# Designing a minibinder against a phage tail protein

The target is a phage tail protein from Hyphomicrobiales, possibly a single domain of it.

Target sequence: MQVTIPSAIVRVEQEDVTLELICFWHLMKVLKDRDSAARVTGYVEATAIANAHLVPTILLPFGATVILPEFEVVSSGPQTRRLWD

Starting binder: SFREKLEIMANMVYQIYKATKKFNERMGLSEDEIRRLMLAAFKRAYSIFVKRFGDSPEIREIGEIGMRLLQIYYNVILALQ

Structure prediction before any mutation:
Amino acid sequence: MQVTIPSAIVRVEQEDVTLELICFWHLMKVLKDRDSAARVTGYVEATAIANAHLVPTILLPFGATVILPEFEVVSSGPQTRRLWD
Amino acid sequence: SFREKLEIMANMVYQIYKATKKFNERMGLSEDEIRRLMLAAFKRAYSIFVKRFGDSPEIREIGEIGMRLLQIYYNVILALQ
């Protein structure tokens, strides 16, 4: 079963947040399942493409606008168990 | 220089740690969730690093050191729970 992640625009309203955390928060709200949200692959990359000016910063600027793109959940399987070396 | 590049990597890893620790305090993440979030952020951090300095044996060595530091910070977060 495919799930479509809806687009959204959010503002960074806390200090010390990463792009990855913003994506995870959005996925949790959409999927309503933390395990599913943690397993989604490709969404951080799609979001990075949509916000190229934020990519070079680990901690997002407070007040930054983050575009969360529409996304089809594809490929399952834990990527975090692999070393990327 | 090598030291300056290492300091940049260490700072990026610290930023990942700081953000993940804060999020965990608010959300109460599982061990697996913490690990996945930290590794995903490190993947992007390493990508930034390679784009800035090029892909070389020196840069890969610094990446390996950064990964070890990330693991240390991960264990610190778990210990704080």
């Amino acid at each position: 079963m495919q799930v479509t992640i809806p687009s959204a625009i959010v503002r960074v309203e806390q200090e010390d947040v990463t792009l990855e955390l913003i994506c995870f928060w959005h996925l949790m709200k959409v999927l309503k399942d933390r395990d599913s949200a943690a397993r989604v692959t490709g969404y951080v990359e799609a979001t990075a493409i949509a916000n190229a000016h934020l990519v070079p910063t680990i901690l997002l600027p407070f007040g930054a606008t983050v575009i969360l793109p529409e996304f089809e959940v594809v490929s399952s399987g834990p990527q975090t168990r692999r070393l990327w070396d | 220089s090598f030291r300056e590049k290492l300091e940049i990597m260490a700072n990026m890893v610290y930023q990942i740690y700081k953000a993940t620790k804060k999020f965990n305090e608010r959300m109460g993440l599982s061990e697996d969730e913490i690990r996945r979030l930290m590794l995903a952020a490190f993947k992007r951090a390493y990508s930034i690093f390679v784009k800035r300095f090029g892909d070389s044996p020196e840069i890969r060595e610094i990446g390996e050191i950064g990964m070890r530091l990330l693991q240390i910070y991960y264990n610190v977060i778990l210990a704080l729970q």

Every structure and outcome here comes from computational prediction, and none has been confirmed by experiment.

1. With I16Q and I48F in place, the binder appears to fall far short of the starting design, our current lead, and the model can no longer place it confidently. In the lead, I16 grazes target I58 and I48 rests against target P56. Glutamine brings a polar group to this hydrophobic patch and phenylalanine may crowd the proline, but either edit could be responsible.

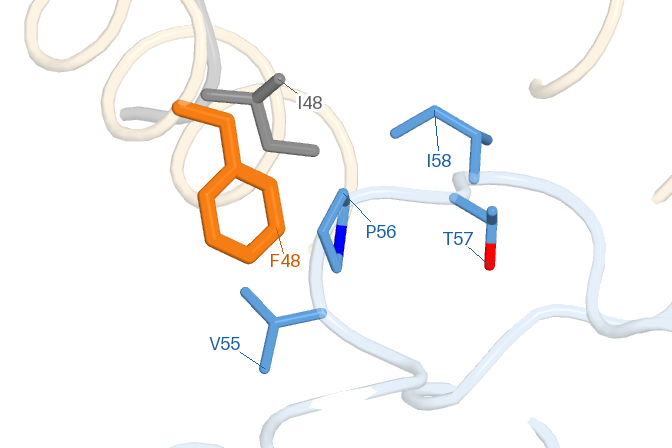
I48F overlaid on the lead's pose near target P56 and I58, with the old side chain gray, the new one orange and target residues blue. In every panel, a dashed line is a polar contact in that particular model; only those that persist from model to model count as bonds in the text.

2. Carrying R26L, the design is probably a weaker binder than the current lead. R26, in helix 1, lies against target Q14 and hydrogen-bonds to it, whereas leucine only brushes it and has no polar group to offer. Binder K22 also loses its salt bridge to target D16, and binder R44 its packing on target L19, so the arginine may help seat more than its own side chain.

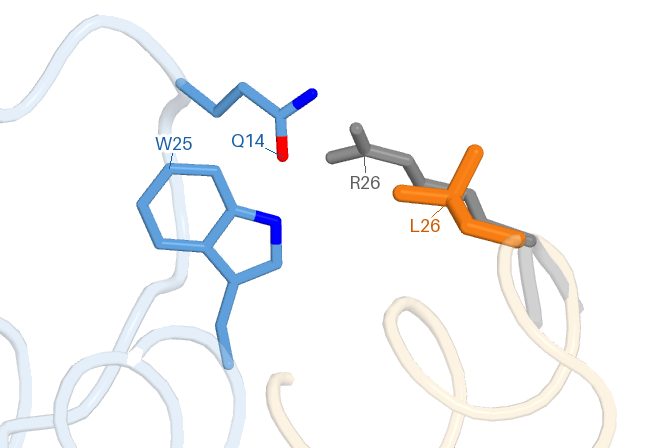
R26L with target Q14 and W25.

3. If L39E is introduced, binding is predicted to improve, and this variant becomes the current lead. L39, in helix 2, packs against target W84, while the glutamate finds no consistent partner. Binder K43 also gives up its salt bridge to target E45, and binder R44 comes off target L19. These contacts do not explain the gain.

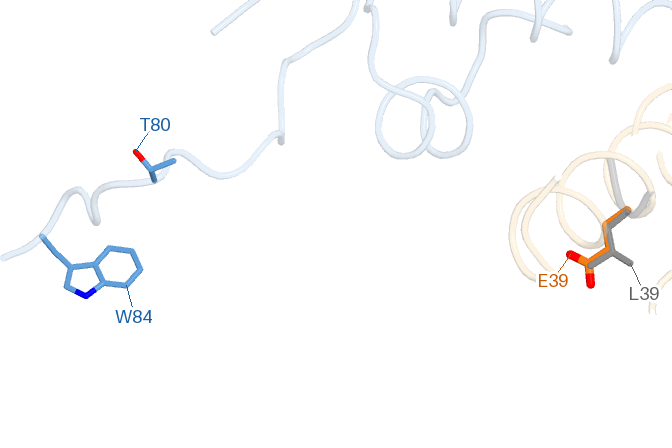
L39E with target T80 and W84.

4. Adding R44K should make binding much weaker, and no reliable complex emerges. From helix 2, R44 forms a salt bridge with target E20 and hydrogen-bonds to the backbone of target V55 and T57. Lysine keeps the charge, so what matters is probably the guanidinium group, whose reach and spread of donors can serve those partners at once.

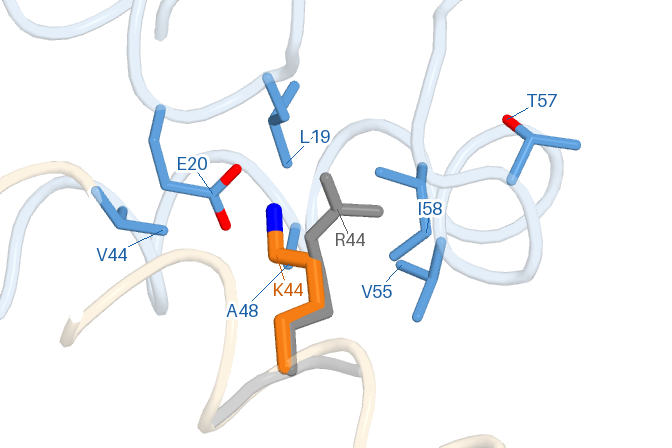
R44K overlaid on the lead's pose, with target E20, V55, T57 and I58.

5. With K18Y and L37V, predicted binding weakens sharply and the binder's placement becomes uncertain. K18, in helix 1, forms a salt bridge with target D16, which tyrosine cannot do. L37, in helix 2, sits against target E20, L21 and F24, and valine is shorter and less at home in a helix. Both are plausible costs, and this step cannot separate them.

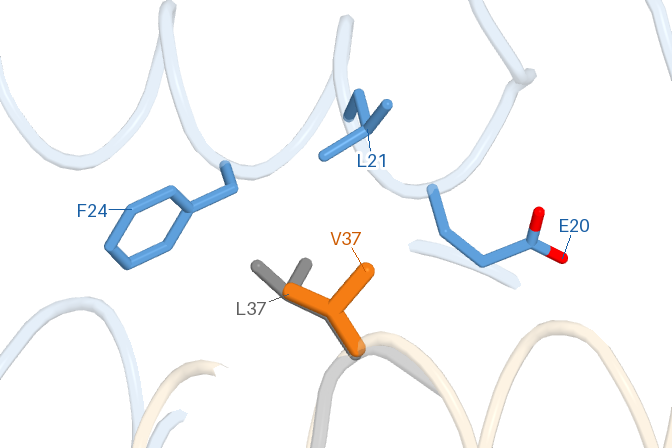
L37V overlaid on the lead's pose, with target E20, L21 and F24.

6. With E33M and A41M in place, the binder appears to underperform the current lead badly, without a dependable docking position. Both sites are in helix 2, where E33 touches target F24 and pairs with target R34, and A41 lies close against target E20. Methionine removes the charge at 33 and may be too large at 41, and either could account for the drop.

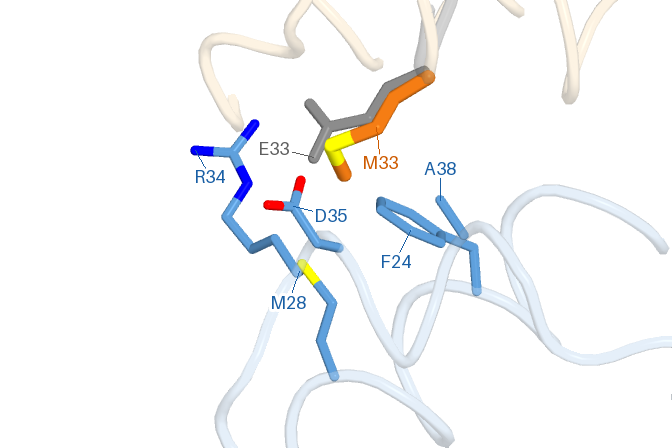
E33M overlaid on the lead's pose, with target F24, R34 and D35.

7. Carrying K18H and L29V, the design is probably a far weaker binder than the current lead, and the model cannot settle on a complex. Histidine is shorter than lysine and mostly neutral, a poor substitute in the salt bridge to target D16. L29, in the loop between helices 1 and 2, only skims target F24 and R34, though a branched valine could alter that turn. The blame cannot be assigned to either edit.

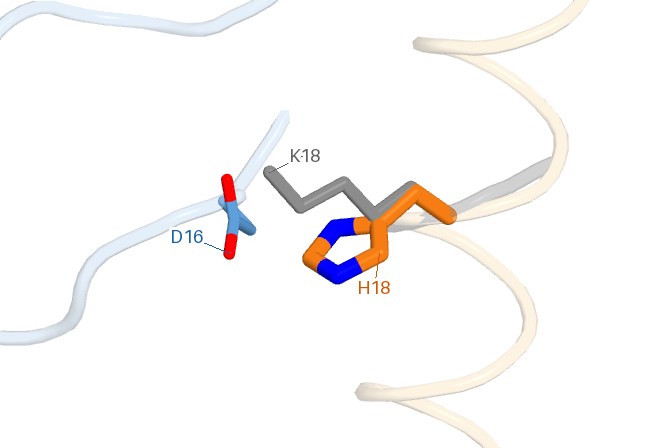
K18H overlaid on the lead's pose, with target D16.

8. If R35A and Y74H are introduced, predicted binding improves greatly, and both carry forward in the current lead. Neither R35 in helix 2 nor Y74 in helix 3 has a lasting target contact, but A35 packs against target R82 and W84, and H74 also meets W84. Binder D32 gains a salt bridge to target R82, binder R36 a hydrogen bond to target S76, and binder M27 a backbone hydrogen bond to target R34, while binder E33 loses its salt bridge to that arginine. My reading is that removing a long, positive side chain lets the target's C-terminal tail, with its own arginine, settle in, while histidine offers the tryptophan a compact ring. Neither edit is tested alone, so the credit belongs to the pair.

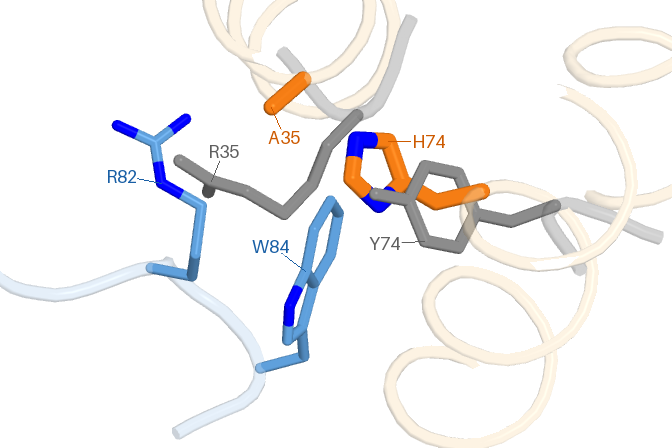
R35A and Y74H with target R82 and W84.

9. Adding Q71K should leave binding about the same, and the current lead stays. Q71, in helix 3, packs against target W84, and lysine keeps that contact while adding a salt bridge to target D85. An ion pair at the very end of a chain is likely to be mobile and wet, which may be why it buys so little.

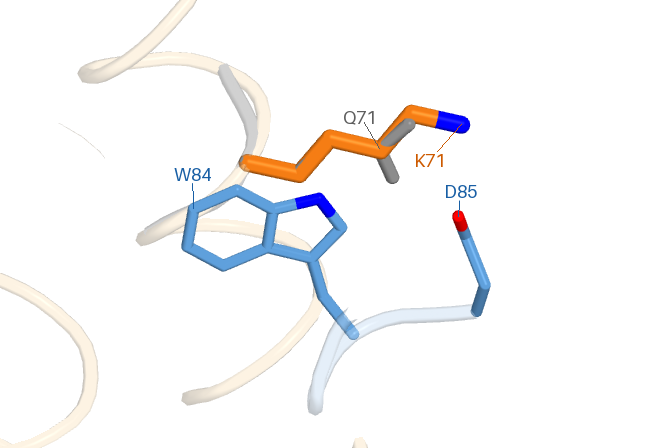
Q71K with target W84 and D85.

10. With L29N, predicted binding weakens severely, and the model loses confidence in the arrangement. L29 touches target F24 and R34 only lightly, so direct contact hardly accounts for an effect this large. The leucine may instead brace the loop as part of the binder's hydrophobic packing, a job that polar asparagine would do badly.

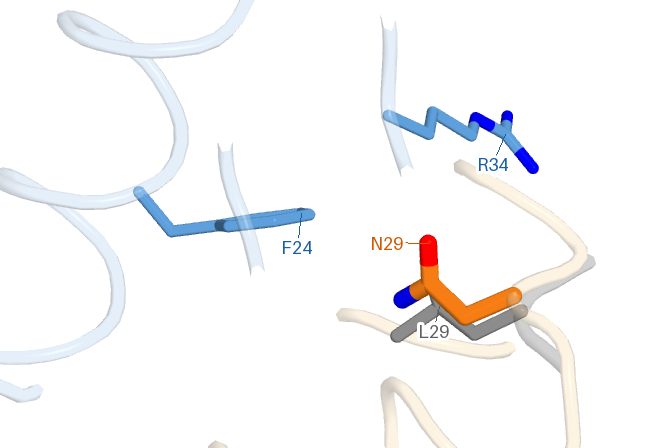
L29N overlaid on the lead's pose, with target F24 and R34.

11. With M9L and I59V in place, the binder appears to match the current lead, and neither edit is kept. These conservative swaps, in helices 1 and 3, make no regular contact with the target before or after. Binder R44 and A45 pick up packing against target I58, with no evident benefit.

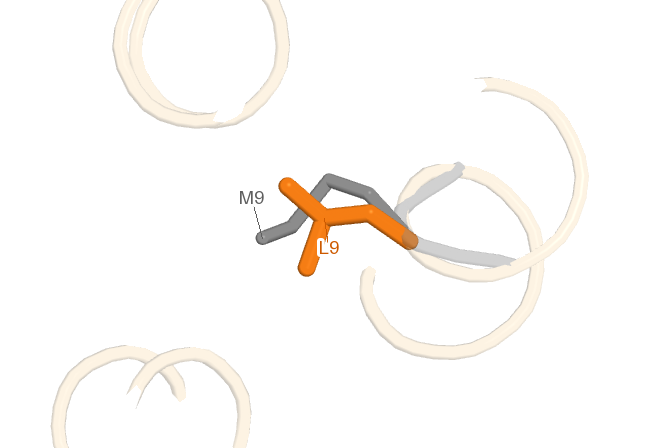
M9L, with no target residue close enough to draw.

12. Carrying E7A, the design probably binds about as well as the current lead, which stands. Position 7, early in helix 1, does not engage the target as either residue. Alanine suits a helix, and the lost charge seems to matter little here.

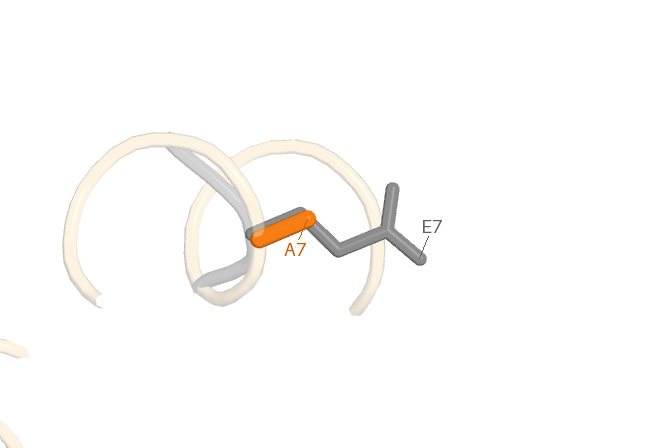
E7A, with no target residue close enough to draw.

13. If L37D is introduced, binding is expected to weaken drastically, and no trustworthy complex is found. L37 packs against target L21 and F24. Aspartate takes away that hydrophobic contact and would put a poorly solvated negative charge beside target E20. This step isolates position 37, and it suggests that the valine in step 5 may also have covered the patch too poorly.

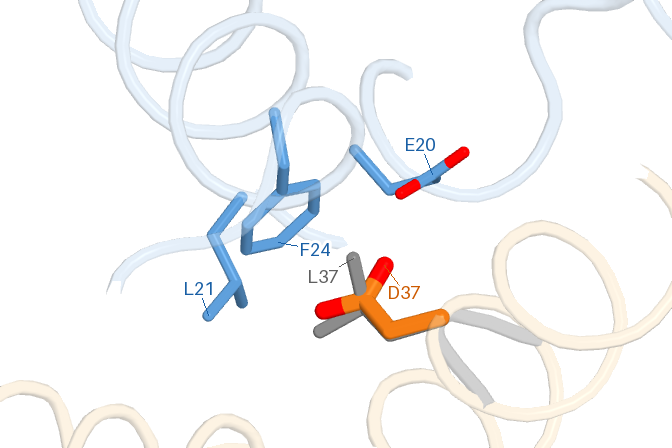
L37D overlaid on the lead's pose, with target E20, L21 and F24.

14. Adding K18R and L70I should make binding weaker. Arginine preserves both the packing and the salt bridge with target D16, but in helix 3 the isoleucine loses the contact L70 makes with target W84. Elsewhere, binder M27 drops its backbone hydrogen bond to target R34 as binder E33 regains its salt bridge there. The contacts point toward L70I, although the arginine cannot be cleared.

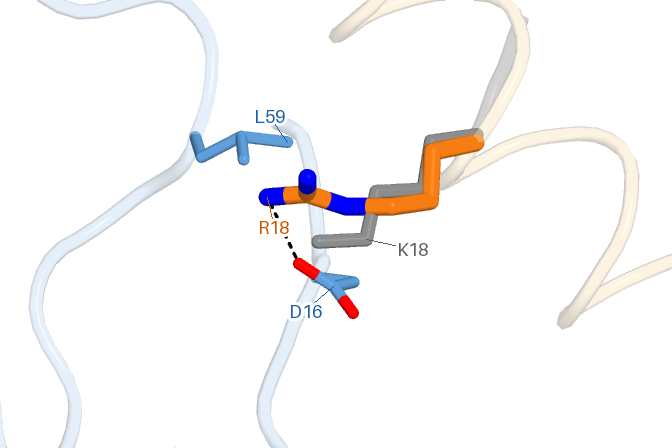
K18R with target D16 and L59.

15. With L29R, predicted binding weakens greatly, leaving the binder without a well-defined position. Where leucine just reaches target F24 and R34, arginine would bring a like charge toward R34. Since neutral asparagine also does poorly here, the simpler inference is that the loop depends on leucine's hydrophobic shape, which would also fit the valine in step 7.

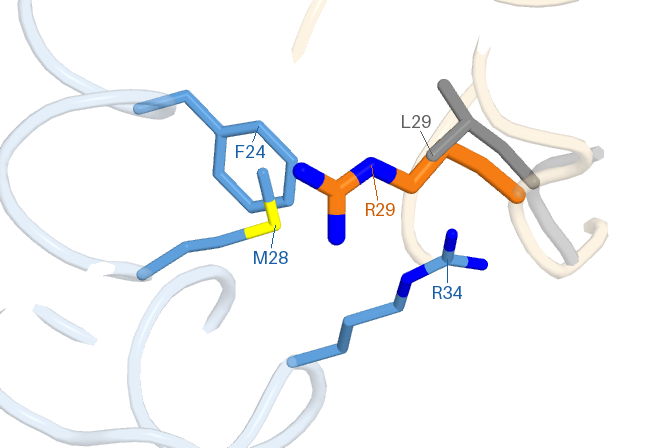
L29R overlaid on the lead's pose, with target F24, M28 and R34.

16. With I16V in place, the binder appears to underperform the current lead. Both side chains make only glancing contact with target I58. The changes show up farther away, where binder E39 loses a hydrogen bond to target Q79 and binder M67 comes off target W84. The missing methyl group may loosen the helical bundle and shift its grip on the tail, though that link is conjecture.

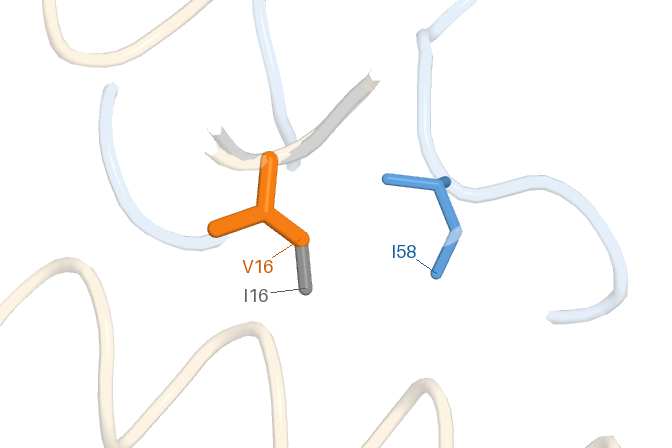
I16V with target I58.

The best design overall is the lead from step 8, which carries R35A, L39E and Y74H. It is predicted to bind far better than the start, with a confidently modelled interface.

Final binder: SFREKLEIMANMVYQIYKATKKFNERMGLSEDEIARLMEAAFKRAYSIFVKRFGDSPEIREIGEIGMRLLQIYHNVILALQ

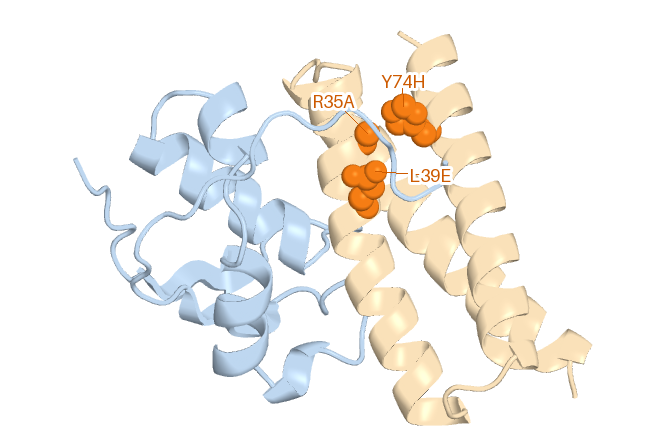
The final complex, with the target pale blue, the binder pale orange and the side chains that differ from the start as orange spheres.

The predictions favor an arginine at binder position 44, bridging target E20 and the backbone of target V55, T57 and I58, where even lysine is a poor replacement. They favor leucine at 37 against target L21 and F24, and arginine at 26 for target Q14. In the model, binder F23 shares the hydrophobic patch with L37, binder M12, Q15 and I48 cover the target loop from P56 to L59, and binder K18 and K22 supply positive charge for target D16, although none of these is tested alone.

At the target's tail, the favored combination is a small alanine at binder position 35 with histidine at 74, which join binder M67, L70 and Q71 around target W84. Acidic side chains at 32 and 39 pair with target R82, and in this final design binder E39 also hydrogen-bonds to target Q79 and the backbone of target L83.

The predictions argue against a charge at binder position 37, a polar residue at 29 and a shorter side chain at 16, even though L29 and I16 hardly reach the target. More tentatively, they discourage added bulk at 41 and 48, loss of the positive charge at 18, and isoleucine at 70. Little is expected from a salt bridge to target D85, or from mild edits away from the interface at binder positions 7, 9 and 59.